Designing a minibinder against YtkD

The surface that the binder covers on YtkD, a nucleoside triphosphatase from Bacillaceae, consists of one helix and the loops around it. It is rich in acidic side chains, with a few basic and hydrophobic ones among them. The binder is a 65-residue miniprotein that lays two helices across this patch. Every structure and outcome here is computed, so effects on binding are predictions and have not been measured.

Target sequence: MEQFIDENGKQVEMSFDKGRFQQESYHLLVICRHEGKWLLTRHKKRGLEFPGGKREPGETLEEAAIRETFEETGGVIMDPVFIGEYKVHDHTPFVKTIFFAETEELIQKEDYLETDGSVLWSGDFSEVHDDPSFSFIMKDLVVELAMNRLTHLGLMT

Starting binder sequence: LEPEYAELRRLIREFKATREKIREAGDSPEAAGLRRELARLKAQIEQQIEIILEMLEEMAQRANQ

Predicted structure:
Amino acid sequence: MEQFIDENGKQVEMSFDKGRFQQESYHLLVICRHEGKWLLTRHKKRGLEFPGGKREPGETLEEAAIRETFEETGGVIMDPVFIGEYKVHDHTPFVKTIFFAETEELIQKEDYLETDGSVLWSGDFSEVHDDPSFSFIMKDLVVELAMNRLTHLGLMT
Amino acid sequence: LEPEYAELRRLIREFKATREKIREAGDSPEAAGLRRELARLKAQIEQQIEIILEMLEEMAQRANQ
């Protein structure tokens, strides 16, 4: 269990064990890799970030991960792997699930709706905190902790 | 929308099973046919995701009208 204060001053609890929080997760983030580089989307308002979003009615979190990754980046994933959950202690607390996935294919789409398409990223966090093109989500400790977890699991090859 | 997600689940399950068969077959001649099947499943999955996205967009447009 990791605990810290996020960029918005909110307490965050992060667990690498599924179901640790007594609150259902309706949000997800996909730490997505394509051919040795990290697959980000360029959100029109927030900037560069990993794909993610909310479950639609009747959708599992894994299905939402597949859909959101394709919608925002054109990345096709088949087997999102659970990495962790985190809870943000806001006025309305919420839980977000983090997946890791490798792409089976990266497709160029005509329209990415709320994003400006995909960007391949080196994974060098020394470039992130001082670069205003990255969203605040990428500057949060959650993503860095999740990527460190991937190394622990042997998935950073 | 439930039938469309059920189809996506079915295709992904078949994709994963075919991928496992390829891993077990190694460099044998059987692997070539399995790789062609994997490519077909990947295309079907992409198409199924597009169908789901089109339906979600339509539902959102009708809710705004």

The target's helix presents Glu63, Ile66, Arg67, Phe70 and Glu71, while its loops supply residues such as Met78, Asp79 and Glu104. Each new design makes substitutions in the working design, meaning the best so far, and is compared with it.

What happens when the starting binder takes R9I and L53Q? Its Arg9, in the first helix, forms a salt bridge with the target's Glu63, and its Leu53, in the second, rests against the target's Arg67, Phe70 and Glu71. The modelled interface deteriorates, and the starting binder remains the working design. The variant has no reliable placement, so its contacts cannot be read. Losing a charge pair or putting a polar amide in place of leucine could each be responsible.

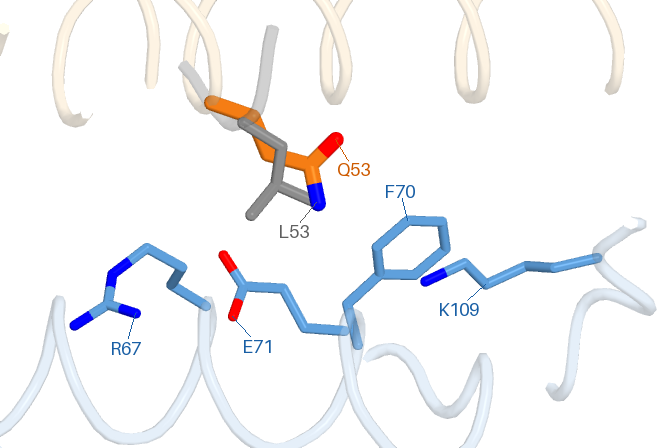
L53Q beside the target's Arg67, Phe70, Glu71 and Lys109, with the old side chain in gray, the new one in orange and target residues in blue. These views use one predicted model apiece and draw its polar contacts as dashes; the text counts only contacts that most of the models share.

How does R9I fare alongside F15Y and E50Q? Besides the Arg9 salt bridge, these affect the binder's Phe15, which lies against the target's Met78 and Glu104, and its Glu50, which touches the target's Phe70. Here the modelled interface deteriorates sharply, and the substitutions are dropped. Again the binding position is uncertain. Both designs so far lack Arg9, which suggests that its pairing with Glu63 matters, though neither tests it alone.

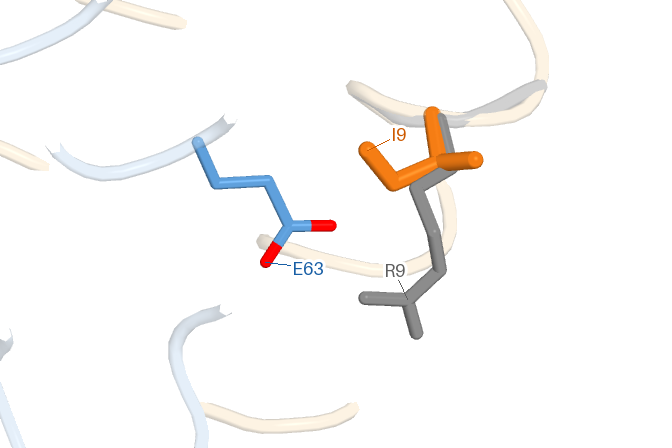
R9I near the target's Glu63, with the variant superimposed on the earlier pose.

What about Y5K, F15W, I49W and L53K together? The binder's Tyr5 hydrogen-bonds to the target's Glu59 and touches Glu63, and its Ile49 sits on the target's Ile66 and Phe70. Phe15 and Leu53 make the contacts already described. A large deterioration of the modelled interface follows, so nothing is kept. No dependable complex emerges. Tryptophan may be too bulky at position 49, or the lysines may be poor substitutes for packing residues, but the effects cannot be separated.

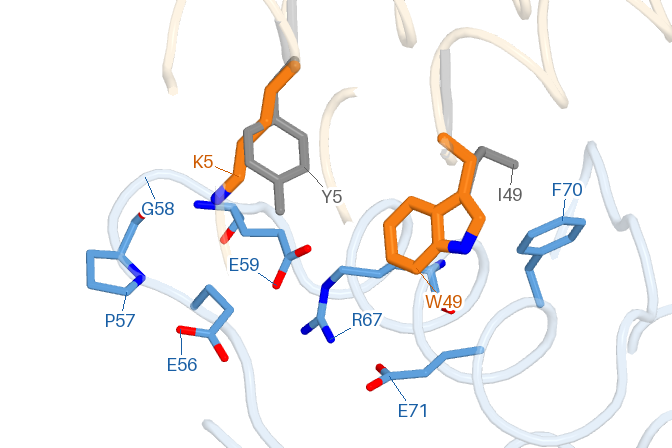
I49W and Y5K superimposed on the earlier pose, near target residues including Glu59, Arg67, Phe70 and Glu71.

What does F15W do by itself, enlarging the ring that meets the target's Met78 and Glu104? The modelled interface improves, and this becomes the working design. Trp15 keeps the same partners, the binder's Lys42 now also touches Met78, and its Arg19 loses a salt bridge to Glu104. The broader ring probably covers the methionine more fully. A substitution that helps alone can evidently be hidden within an unfavorable group.

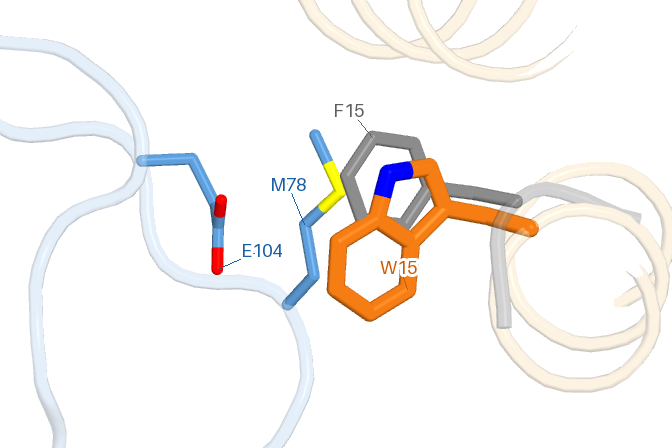
F15W beside the target's Met78 and Glu104.

Suppose the binder next takes Y5F, W15M and L56F: what follows? Tyr5 has its hydrogen bond to the target's Glu59, Trp15 covers Met78 and Glu104, and the binder's Leu56 touches the target's Glu56. The modelled interface deteriorates greatly, and the working design stays as it is. The variant cannot be placed with confidence. Removing the aromatic ring at position 15 is one plausible cause, although the other changes may contribute.

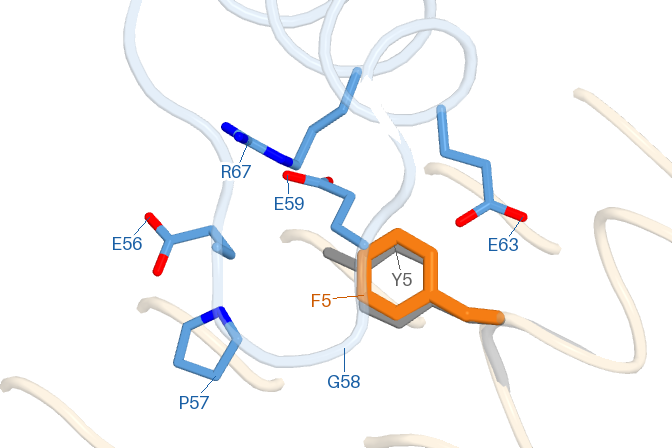
Y5F superimposed on the earlier pose, near the target's Glu56 to Glu59, Glu63 and Arg67.

What comes of W15Y, K42F and I49L? Trp15 lies on the target's Met78 and Glu104, the binder's Lys42 touches Met78 and pairs with the target's Glu105, and Ile49 contacts Ile66 and Phe70. This set improves the modelled interface, and all of it is carried forward. Tyr15 keeps the packing and adds a hydrogen bond to Glu104. Phe42 gives up the salt bridge but spreads across the target's Val76, Met78, Glu105 and Ile107, while Leu49 retains only Phe70. Nearby, the binder's Arg19 regains Glu104, and its Lys16 reaches the side chain and backbone of Met78. Covering the hydrophobic loop residues with a ring is a likely benefit, though the credit belongs to the group.

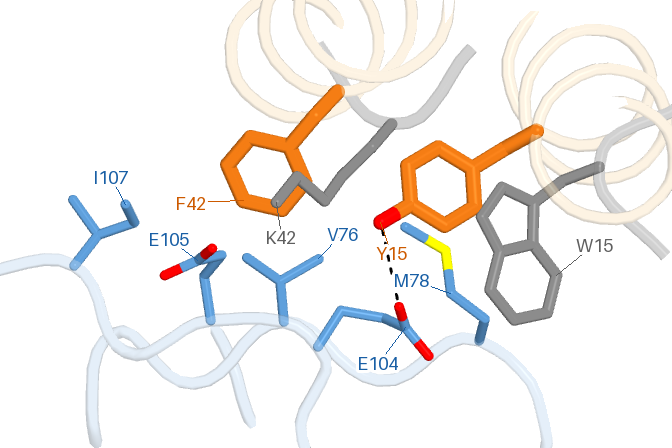
K42F and W15Y with the target's Val76, Met78, Glu104, Glu105 and Ile107.

How do I45T and E57R affect the second helix? The binder's Ile45 leans on the target's Met78, whereas its Glu57 has no lasting contact with the target. The modelled interface improves again, and both substitutions join the working design. Thr45 still touches Met78, and Arg57 reaches the target's Leu113, though it also comes near the similarly charged Lys109. The binder's Leu49 picks up Ile66, and Lys16 loses its backbone hydrogen bond. Arginine may help by extending the interface and by suiting a mostly acidic surface, but neither change is tested separately.

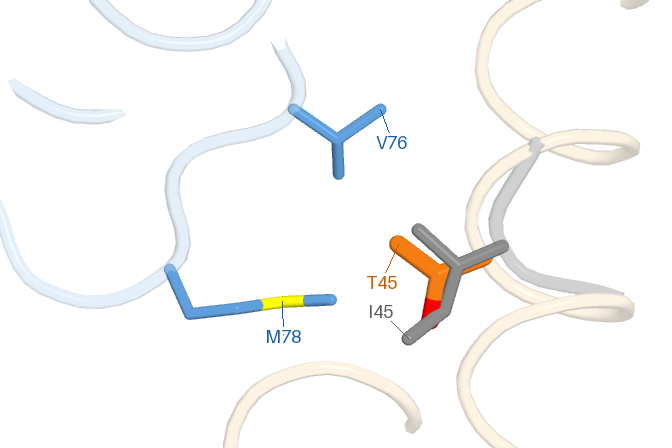
I45T beside the target's Val76 and Met78.

Where do Y5F, I12T, L53E and M59Q lead? Tyr5 hydrogen-bonds to the target's Glu59, the binder's Ile12 touches Ile66 and Met78, and Leu53 rests on Arg67, Phe70 and Glu71. The binder's Met59 makes no steady contact. The result is an improvement in the modelled interface, and this is the new working design. Phe5 lies along the target's loop at Glu56, Gly58 and Glu59, Thr12 keeps Met78, and Gln59 remains uninvolved. Glu53 touches Glu71 and forms a salt bridge with the target's Lys109, which no longer sits close to Arg57. The binder's Glu2, Leu8 and Ile52 gain contacts with Gly58, Ile66 and Arg67, respectively. Giving Lys109 an oppositely charged partner plausibly contributes, as may the added packing.

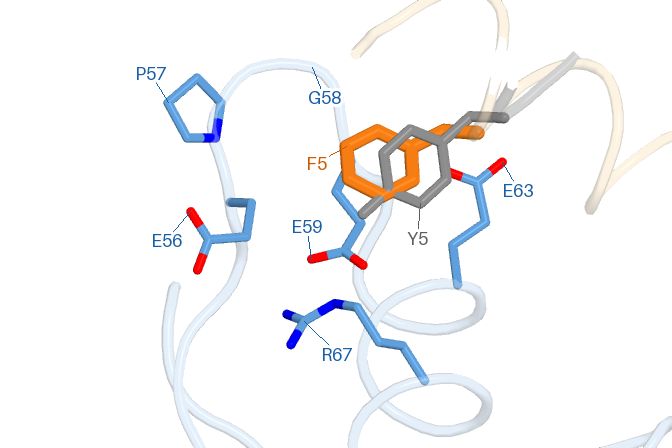
Y5F with the target's Glu56 to Glu59, Glu63 and Arg67.

What is the effect of K16V with D27N? The binder's Lys16 lies against the target's Met78 and forms a salt bridge with Asp79, while its Asp27, in a loop, has no regular target partner. The modelled interface deteriorates severely, and neither change is adopted. There is no trustworthy pose to inspect. Suspicion falls on position 16, since valine has neither the length nor the charge to pair with Asp79.

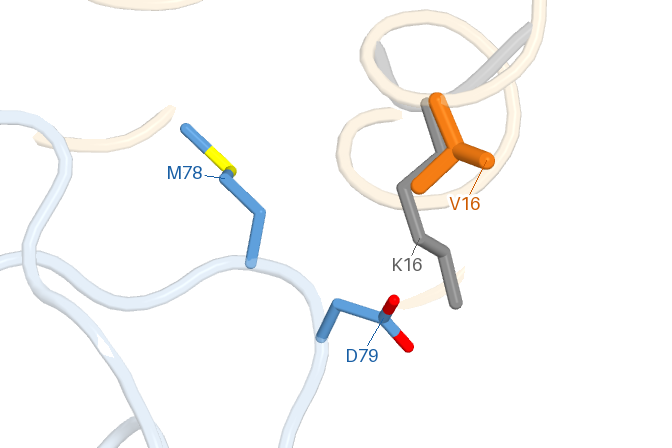
K16V superimposed on the earlier pose, beside the target's Met78 and Asp79.

And what if the substitutions are L8F, K16Y and L56K? Leu8 sits against the target's Glu63 and Ile66, Lys16 pairs with Asp79, and Leu56 touches the target's Glu56 and Arg67. This combination makes the modelled interface deteriorate markedly, and it is set aside. Tyr16 hydrogen-bonds to the backbone of Met78, but the Asp79 salt bridge is gone. Lys56 pairs with Glu71 and touches Leu113, at the price of approaching the positive Arg67. Phe8 adds a contact with Arg67, while the binder's Glu2 and Phe5 lose Gly58 and Phe5 also leaves Glu59. The new contacts apparently fail to offset the lost charge pair and the rearranged first helix.

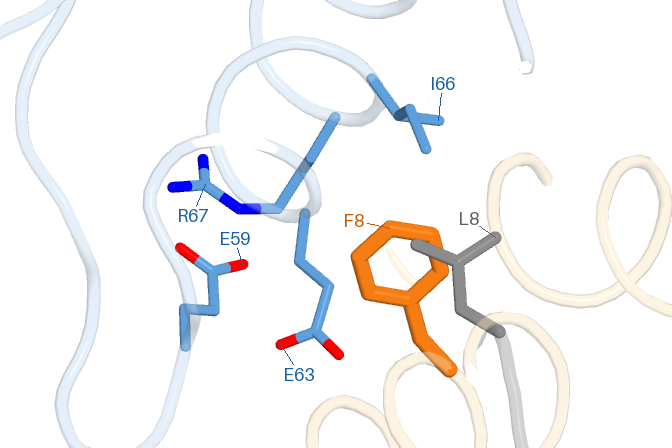
L8F with the target's Glu59, Glu63, Ile66 and Arg67.

What does K16V do alone, replacing the lysine that meets the target's Met78 and Asp79? The modelled interface deteriorates heavily, so Lys16 stays. Once more the variant has no settled position on the target. This substitution is enough for a large loss without D27N, probably because it removes the salt bridge, and perhaps also because a branched valine fits less well in a helix.

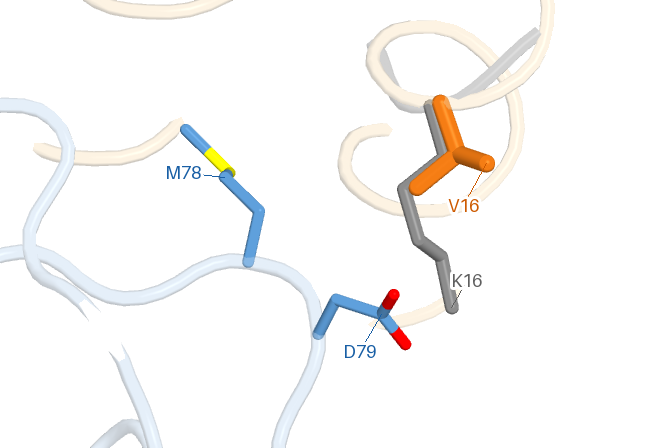
K16V alone, superimposed on the earlier pose near the target's Met78 and Asp79.

How does the binder respond to K16R, E46K, E53K and L56G? Lys16 pairs with the target's Asp79, and the binder's Glu46 touches Phe70 and Ile107. Glu53 pairs with Lys109, and Leu56 rests on the target's Glu56 and Arg67. Overall the modelled interface deteriorates, leaving the working design in place. Arg16 keeps Asp79 and adds a salt bridge to the target's Glu62, and Lys46 pairs with Glu105. However, Lys53 now faces the like charge of Lys109, despite reaching Leu113 and the backbone of Asp111, and Gly56 loses its contacts. The binder's Phe42 also slips off Ile107. These costs seem to outweigh the new pairs, and arginine at position 16 cannot be judged by itself.

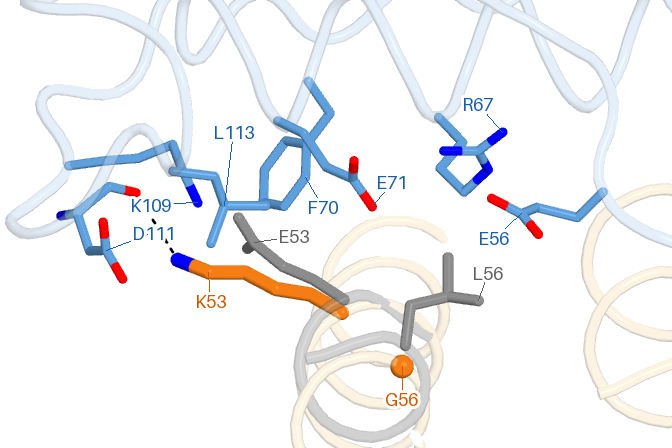
E53K and L56G near target residues including Glu56, Arg67, Lys109, Asp111 and Leu113.

What follows from L8V and E53M? Leu8 contacts the target's Glu63 and Ile66, and Glu53 touches Glu71 while pairing with Lys109. The deterioration of the modelled interface is large, and both are discarded. With no credible pose, the cause is uncertain. Valine may be too short to reach Ile66, and methionine cannot balance the charge on Lys109.

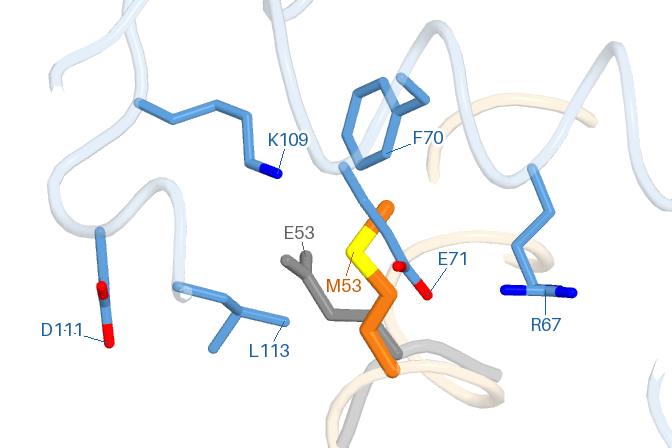
E53M superimposed on the earlier pose, near target residues including Phe70, Glu71 and Lys109.

What does R36A do? The binder's Arg36, in the second helix, makes no sustained contact with the target. The modelled interface is essentially unchanged, and the working design keeps its arginine. Ala36 makes no contact either, consistent with a position outside the interface.

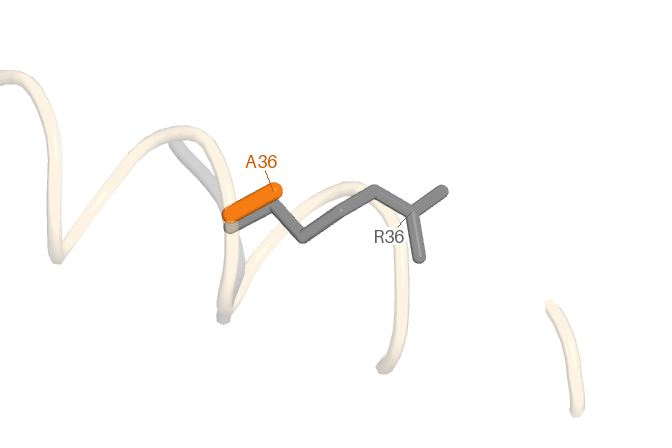
R36A, with no target residue close enough to be drawn.

How about K21R, at a lysine in the binder's first helix that has no steady target partner? The modelled interface holds about level, and the substitution is not retained. Arg21 preserves the charge and likewise finds no partner, so there is probably little to gain or lose.

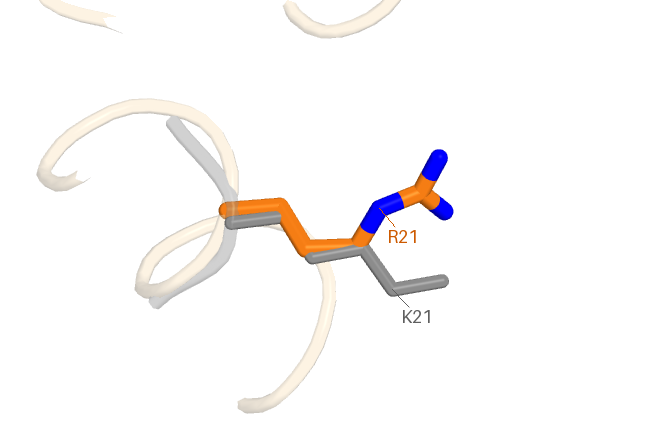
K21R, with no target residue near enough to show.

What happens with E2G, where the binder's Glu2 touches the target's Gly58? The modelled interface stays much the same, and Glu2 is kept. Gly2 loses the contact, which suggests that this touch at the tip of the helix contributes little.

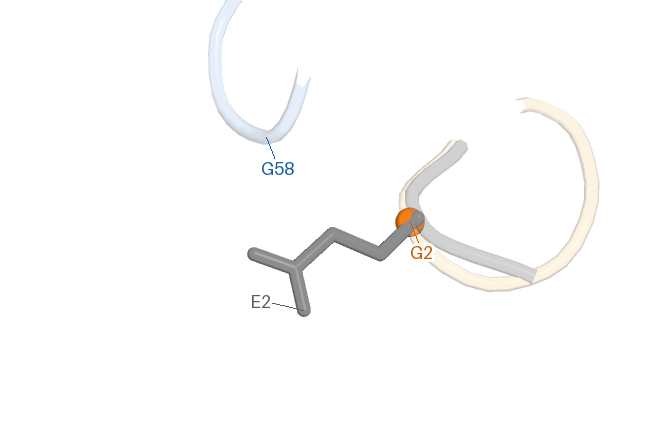
E2G beside the target's Gly58.

The best design overall is the one reached with Y5F, I12T, L53E and M59Q, which also carries F15Y, K42F, I45T, I49L and E57R relative to the start. Its modelled interface is greatly improved over the starting one and is predicted with confidence. In this model, the binder's Arg57 forms a salt bridge with the target's Asp111.

Final binder sequence: LEPEFAELRRLTREYKATREKIREAGDSPEAAGLRRELARLFAQTEQQLEIIEEMLREQAQRANQ

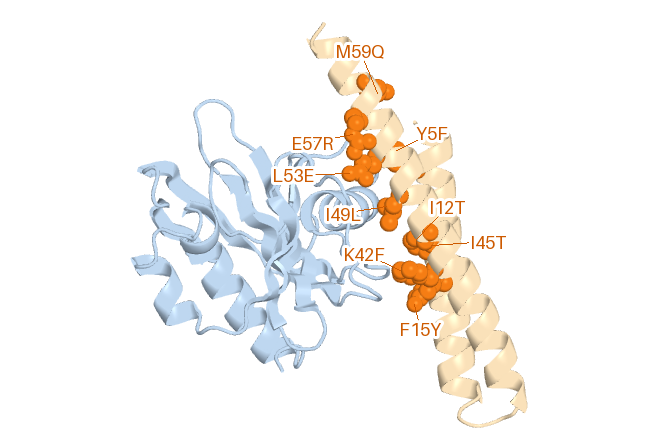
The whole final complex, with the target in pale blue, the binder in pale orange and side chains that differ from the start as orange spheres.

For this target, the predictions favor hydrophobic cover surrounded by well-matched charges. Around the target's Met78, they favor a tryptophan or tyrosine at binder position 15 and a phenylalanine at 42 that also reaches Val76 and Ile107, with small threonines accommodated at 12 and 45. Leucines at binder positions 8, 49 and 56 suit the target's Ile66, Phe70 and Arg67, and phenylalanine at 5 fits along the loop around Gly58.

Among the charges, the clearest predicted need is a long, positive side chain at binder position 16, facing the target's Asp79. The favored design also sets Arg9 against Glu63, Arg19 against Asp79 and Glu104, Glu53 against Lys109, and Arg57 against Asp111, although these pairings are not tested singly. The predictions argue against valine at 16 and, on the weaker evidence of combined substitutions, against removing Arg9, losing the ring at 15, or placing lysine near the target's Lys109 or Arg67. The changes tried at binder positions 2, 21 and 36 make little predicted difference.